# Mutations in a minibinder for mouse bone marrow proteoglycan

The target is the C-type lectin domain of mouse bone marrow proteoglycan.

Target sequence: SVCRRCYRGTLASIHSFSVNFGIQSAVRGINQGQVWIGGRIKGWGRCKRFRWVDGSSWNFAYWAAGQPCPGGGRCVTLCTQGGHWRLSHCVKRRPFICSY

Starting binder: GKKYSKEGKEFSIKDVDADEILELFGLPDISDKARKEFKEIVEAIKKGSKNVEKAYYKLWLFLRKHPKKGERHLLGVNPDDPSAAVPLGLNPEQ

Folding the sequences together gives this model.
Amino acid sequence: SVCRRCYRGTLASIHSFSVNFGIQSAVRGINQGQVWIGGRIKGWGRCKRFRWVDGSSWNFAYWAAGQPCPGGGRCVTLCTQGGHWRLSHCVKRRPFICSY
Amino acid sequence: GKKYSKEGKEFSIKDVDADEILELFGLPDISDKARKEFKEIVEAIKKGSKNVEKAYYKLWLFLRKHPKKGERHLLGVNPDDPSAAVPLGLNPEQ
């Protein structure tokens, strides 16, 4: 879940494969398969767009096969095995990664 | 631009830059000795040998040894679910 906010910083943004690899390596041992990162779908209809909650540019993505899937939710996870991204419903409870 | 982000493309592990990962963890200014140690850990993870679990453990130890007192540039855990805690550089008891 993203019901809790980072008490310091914001959910992480990812702008390169090296950063994605570093994060995945750090979270590989978590027994949960997916962790929240700061990616969100914002807006509606034709105005839907991806944004990072920290306000940085959406300039990199590492989607799993078949992702982003329409109707899969509005929040982005990183898979702890392989580091690929998926959409997931924001109410789901998951570990999360903060950047500050 | 008004479209979803588009760039899920194949990336090679050989393209990973360990210095960028150090910056991710808030450690851009560590000593040359520490940087060499970190790069060796990253190379061991990239190799993926049967000793890769030791390399992940060394990564965890490395991040905890840094002069910052357990705070990192990029850390987080769900404090309401300690079983989901990220083990690296985070407060292991949440």

Every structure and effect on binding here is a computed estimate, not a measurement.

## I13K

Suppose the binder receives I13K: what happens to binding? It likely improves, and this variant becomes the working design, the best so far. The loop isoleucine rests against target F21, whereas lysine only grazes target F17. The pose shifts, and the contacts do not explain the gain.

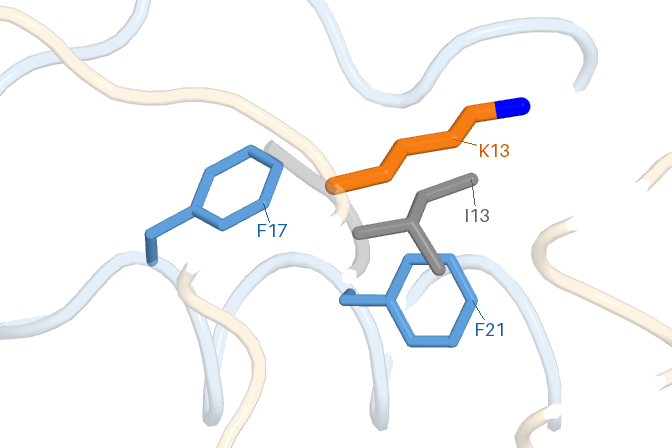
I13K near target F17 and F21, with the old side chain gray, the new orange and target residues blue. Here and below, any dashes link polar atoms that lie close in one sampled model; only those that persist from model to model count as bonds in the text.

## I21T

Does I21T make this a weaker binder? Yes, far weaker in the prediction. In helix 1, isoleucine lies against target S18 and G22; with threonine, the binder cannot be placed reliably. Glycine leaves a hollow on the target helix that a smaller, polar side chain probably fills poorly.

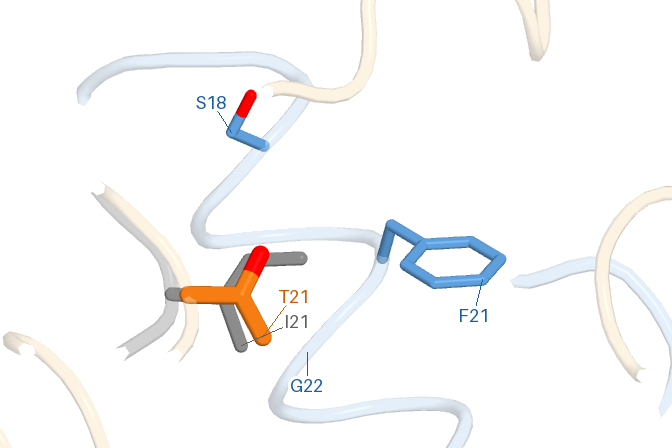
I21T with target S18, F21 and G22.

## F11P

Does the F11P variant gain or lose affinity? Neither: predicted affinity is about the same, so it is set aside. The loop phenylalanine touches target F17 and F60, while proline, in a shifted pose, meets F17 and Y62. Either ring seems to suit this aromatic patch.

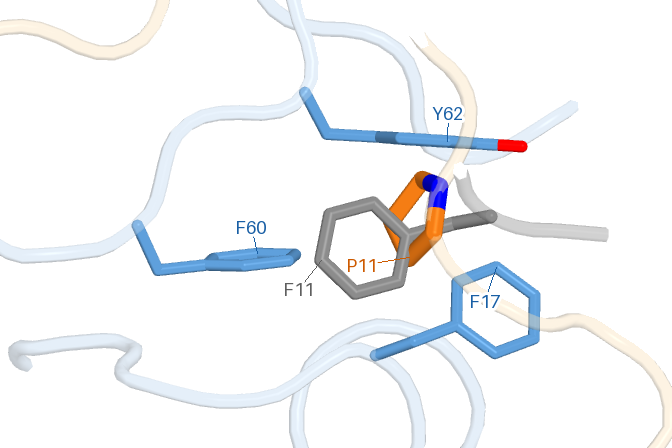
F11P with target F17, F60 and Y62.

## S49K, H73R and V77L

What happens if S49K, H73R and V77L are introduced? Binding probably changes little, and none is kept. Position 49 has no steady target contact either way. Arginine loses histidine's backbone hydrogen bond to target Y100, and leucine loses valine's contact with target F96. The shifted pose brings binder I45 against target S25, perhaps compensating.

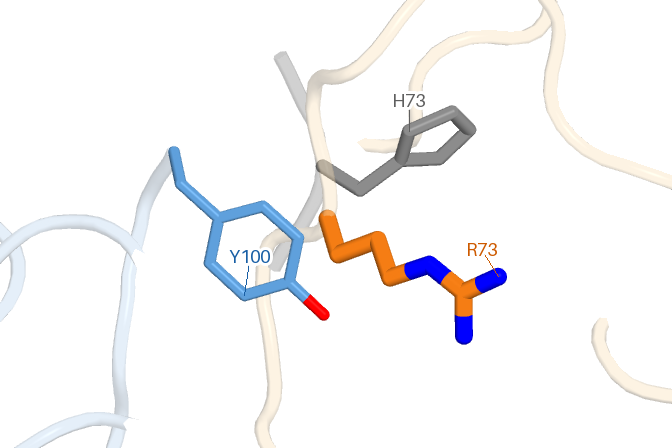
H73R with target Y100.

## L59Y

Does L59Y weaken binding? No, predicted binding is far stronger, and the mutation is kept. Leucine in helix 3 reaches only target S25. Tyrosine covers G22, S25 and A26 and hydrogen-bonds to the G22 backbone. These small residues plausibly leave room for a large ring and expose backbone to its hydroxyl.

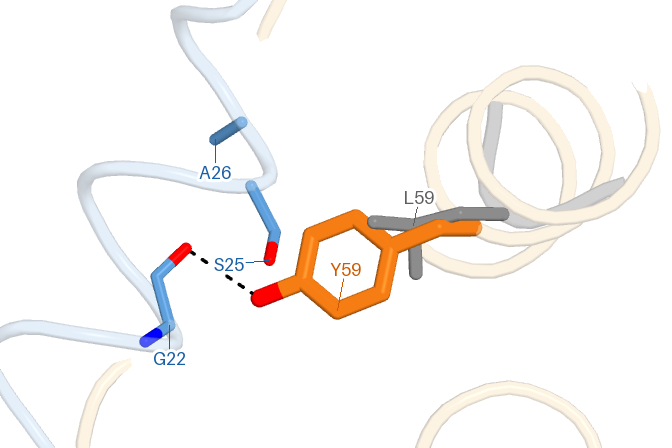
L59Y with target G22, S25 and A26.

## V16I, N51S and R72L

Is affinity gained or lost with V16I, N51S and R72L? A large loss is predicted, with no reliable pose. Beforehand, binder V16 touches target F17 and F21, R72 touches target S99, and N51 has no steady partner. Isoleucine might crowd the aromatic pair, but the three loop mutations cannot be separated.

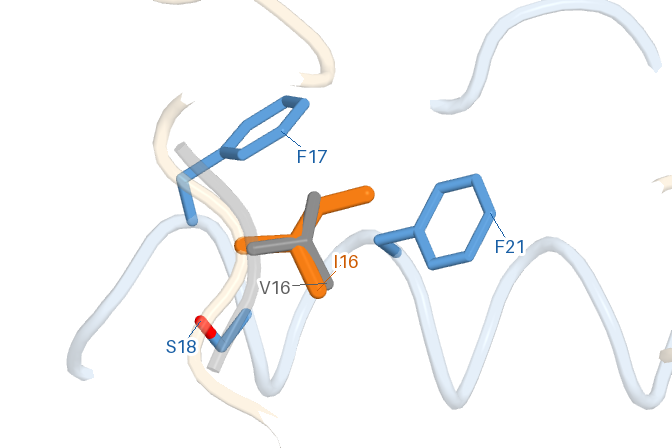
V16I with target F17, S18 and F21.

## L74V

Suppose L74V is introduced: how does binding respond? Probably with little change, so leucine stays. This strand position gives up target I23 and I97 as the pose shifts, while valine meets target Y100 and forms a backbone hydrogen bond with C98. The exchange appears roughly even.

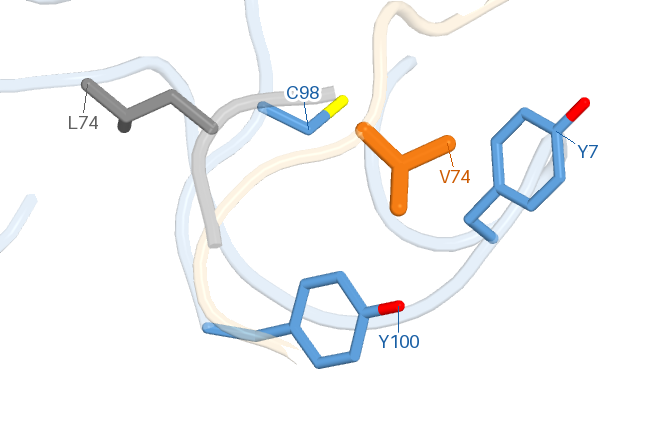
L74V with target Y7, C98 and Y100, the old binder overlaid on the new pose.

## F11P, E53D and G76I

Do F11P, E53D and G76I make a weaker binder? No, a stronger one is predicted, and all three join the working design. Proline keeps target F17 and exchanges F21, Q24 and G82 for Y62. Aspartate preserves the salt bridge to target R28. Where glycine only skims target F96 and C98, isoleucine settles against P95.

In the shifted pose, binder W60 also meets target G29 and hydrogen-bonds to the S25 backbone. No single mutation can take the credit.

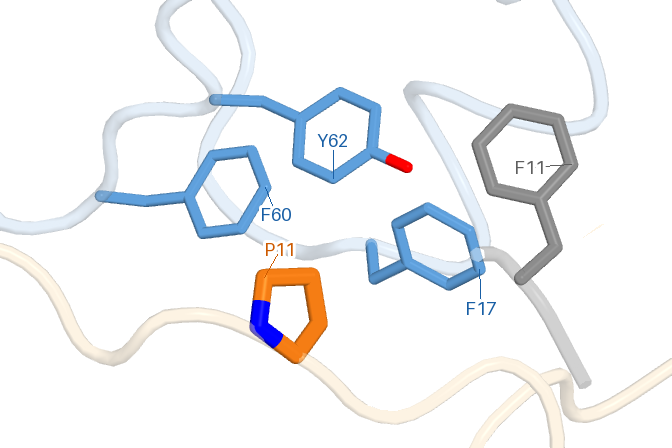
F11P with target F17, F60 and Y62, the old binder overlaid on the new pose.

## Y59V

Does the Y59V variant gain or lose affinity? It is predicted to lose a great deal. Valine retains target S25 but gives up G22, A26 and the hydrogen bond, and neighboring binder W60 loses its own bond. Like leucine, valine seems too short to span this surface.

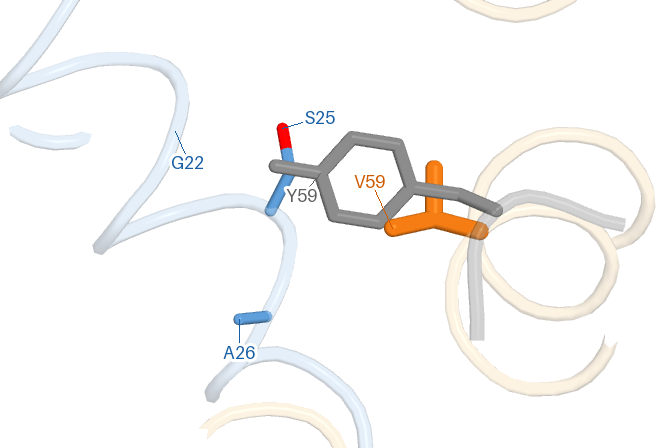
Y59V with target G22, S25 and A26.

## K2M, D17S and L74I

What would K2M, D17S and L74I do to binding? It would probably weaken. Methionine adds a contact with target K48, serine keeps the backbone hydrogen bond to target S18, and isoleucine still touches target S99. The cost may lie elsewhere, as binder F25 and W60 lose contacts along the target helix.

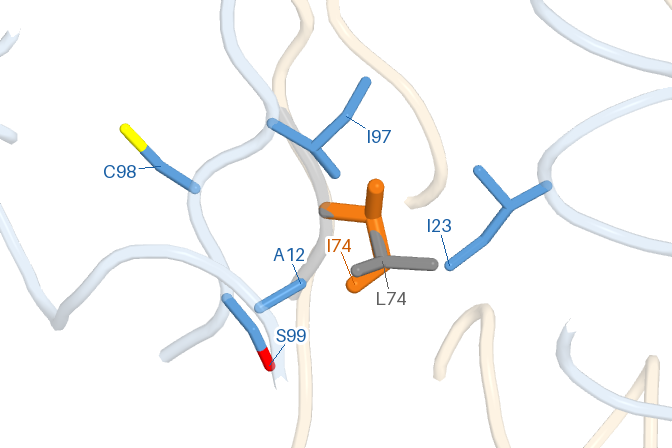
L74I with target I23, I97 and S99.

## L24F, Y56Q and E93V

Is the binder weaker with L24F, Y56Q and E93V? Yes, predicted binding is far weaker. Phenylalanine adds target I23 to V19. Glutamine hydrogen-bonds to target R28 but loses tyrosine's contact with S25, and position 93 remains unengaged. Binder F25 leaves target G22 and A26, suggesting disturbed helix packing, though no one mutation can be blamed.

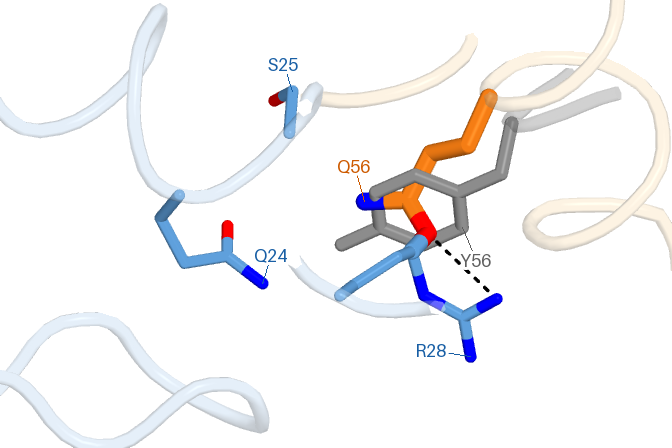
Y56Q with target Q24, S25 and R28.

## K6N

Does K6N raise or lower affinity? It sharply lowers predicted affinity. The loop lysine only brushes target A61 and W63, and asparagine brushes A61, which explains little. The shifted pose may matter more: binder E20 loses its hydrogen bond to target S16, and binder I21 leaves target G22.

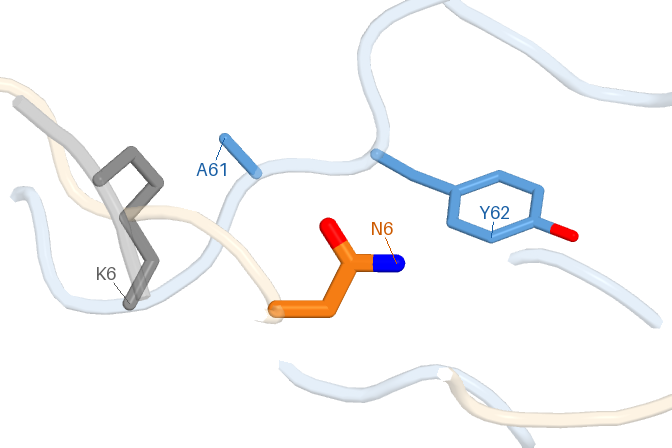
K6N with target A61 and Y62, the old binder overlaid on the new pose.

## K3E, R72V and L88G

Suppose K3E, R72V and L88G come together: what follows? Binding probably weakens. Glutamate gains contact with target R49, and position 72 still skims target Y100. Binder L88 covers target I23, A26, V27 and I97, whereas glycine hardly reaches A26. Uncovering this hydrophobic patch is a plausible cause, though it is not tested alone.

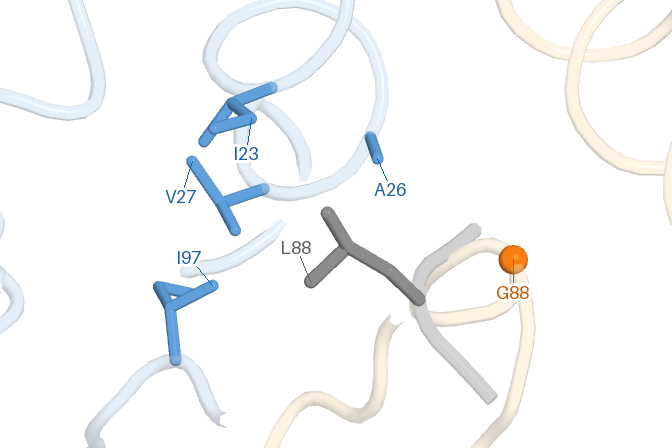
L88G with target I23, A26, V27 and I97.

## G8F, E10Y and D17N

Do G8F, E10Y and D17N weaken the binder? Yes, according to the prediction. Phenylalanine presses against target N59, which glycine only skims, and previously unengaged position 10 meets target F60, A61 and W63. Asparagine keeps the backbone bond to target S18. These additions may not offset what binder W60 and L88 lose on the target helix.

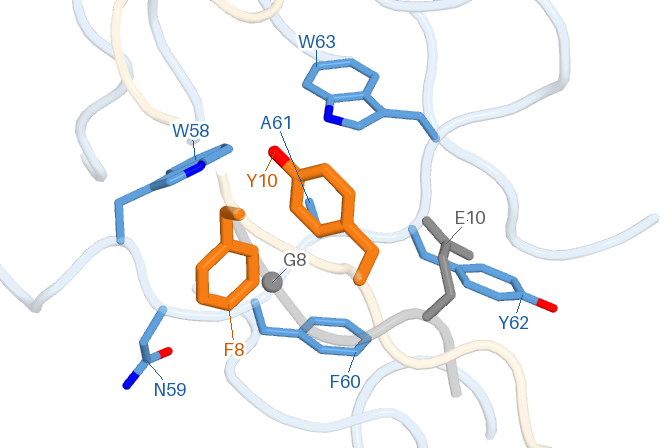
G8F and E10Y with target N59, F60, A61 and W63.

## S12L

Does the S12L variant gain or lose affinity? It is expected to lose affinity. The loop serine grazes target F17, while leucine finds no steady partner. The effect may be indirect, since binder W60 leaves target G29 and binder L88 leaves target I97.

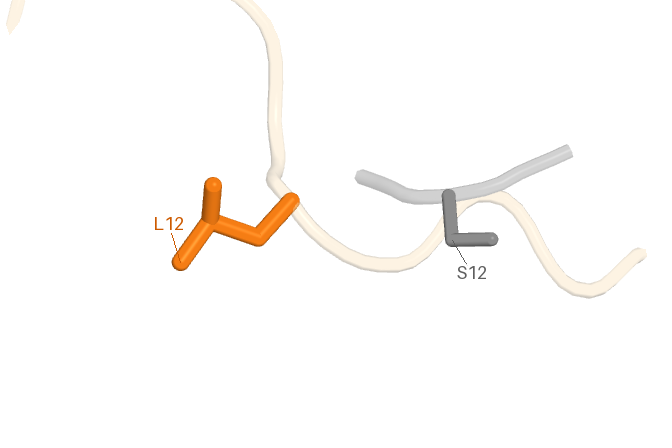
S12L, with the old binder overlaid on the new pose and no target residue close enough to draw.

## K6M, V77F and G89T

How would binding respond to K6M, V77F and G89T? It would probably weaken greatly. Methionine trades light contact with target A61 and W63 for W58 and N59. Phenylalanine keeps valine's backbone pairing with target F96, and threonine loses glycine's faint touch on target A26. The pose shifts and binder W60 loses contacts, but the responsible mutation is unclear.

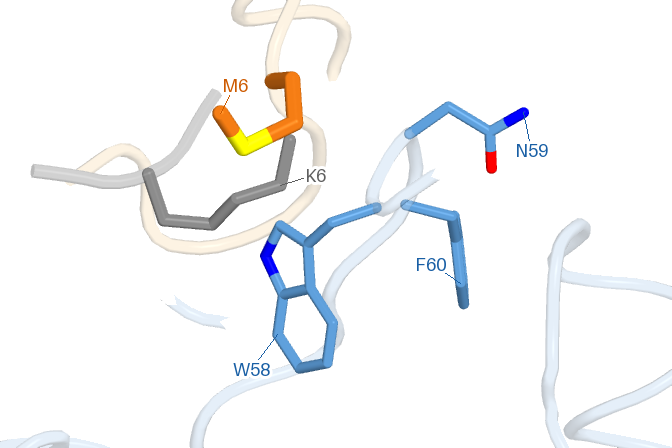
K6M with target W58, N59 and F60, the old binder overlaid on the new pose.

## E20R

Does E20R make this a weaker binder? Yes, far weaker as modelled. Glutamate in helix 1 hydrogen-bonds to target S16 and S18 and touches V19; arginine merely rests against S18. These serines sit at the start of a target helix, where a negatively charged hydrogen-bond acceptor probably fits better than a long, positive donor.

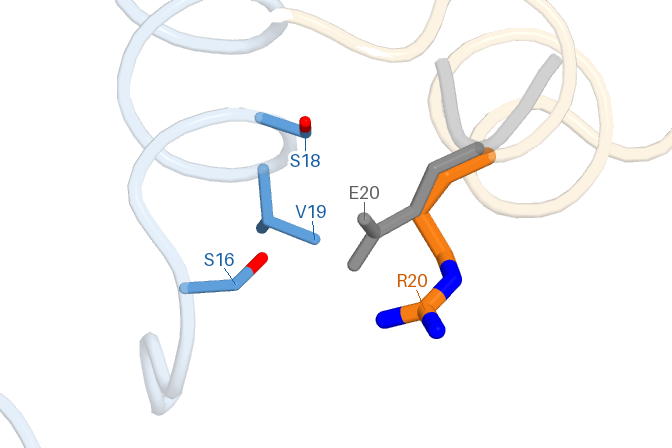
E20R with target S16, S18 and V19.

## L74S

Is affinity gained or lost with L74S? The prediction is a loss. Leucine lies against target S99, while serine only skims I97, C98 and S99, and binder F25 and W60 lose helix contacts. Since valine is tolerated in an earlier working design, this strand position may need a nonpolar side chain more than leucine specifically.

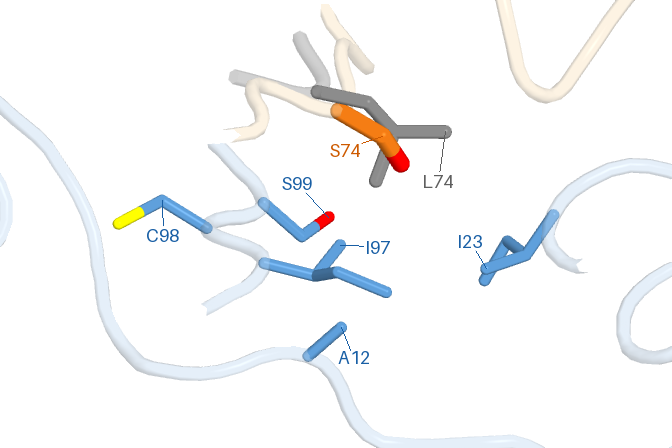
L74S with target I97, C98 and S99.

## What the target wants

Which design comes out best? The one carrying F11P, I13K, E53D, L59Y and G76I, which is predicted to bind far better than the start and has a confidently modelled interface.

Final binder: GKKYSKEGKEPSKKDVDADEILELFGLPDISDKARKEFKEIVEAIKKGSKNVDKAYYKYWLFLRKHPKKGERHLLIVNPDDPSAAVPLGLNPEQ

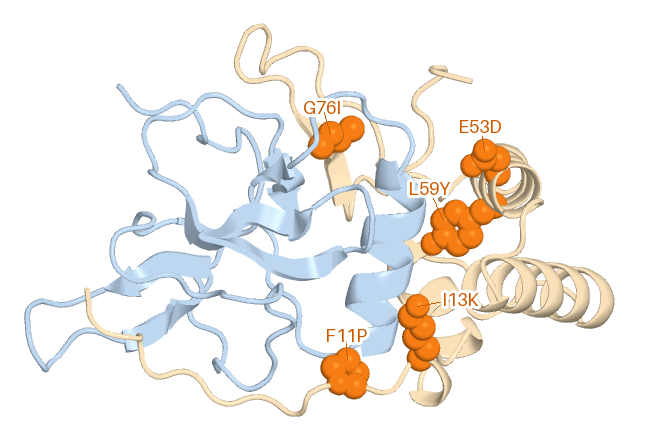
The final complex, with the target pale blue, the binder pale orange and changed side chains as orange spheres.

The predictions favor close coverage of the target helix from F17 to R28. On the binder, that means glutamate at 20 for the target serines, a hydrophobic isoleucine at 21, and tyrosine at 59 over the small helix residues. Binder F25, Y56 and W60 add aromatic packing, and an acidic residue at 53 pairs with target R28, though their individual contributions are untested.

Around this core, the favored design pairs the backbone of binder L75 and V77 with target C98 and F96, keeps position 74 nonpolar, and covers the hydrophobic patch with L88. Binder position 11 accepts phenylalanine or proline, and lysine is preferred to isoleucine at 13.

The predictions argue against reversing the charge at binder position 20, putting small polar residues at 21 or 74, or shortening 59. Lightly engaged binder loop residues such as K6 and S12 are also risky to replace, and new peripheral contacts tend not to pay when contacts on the target helix are lost.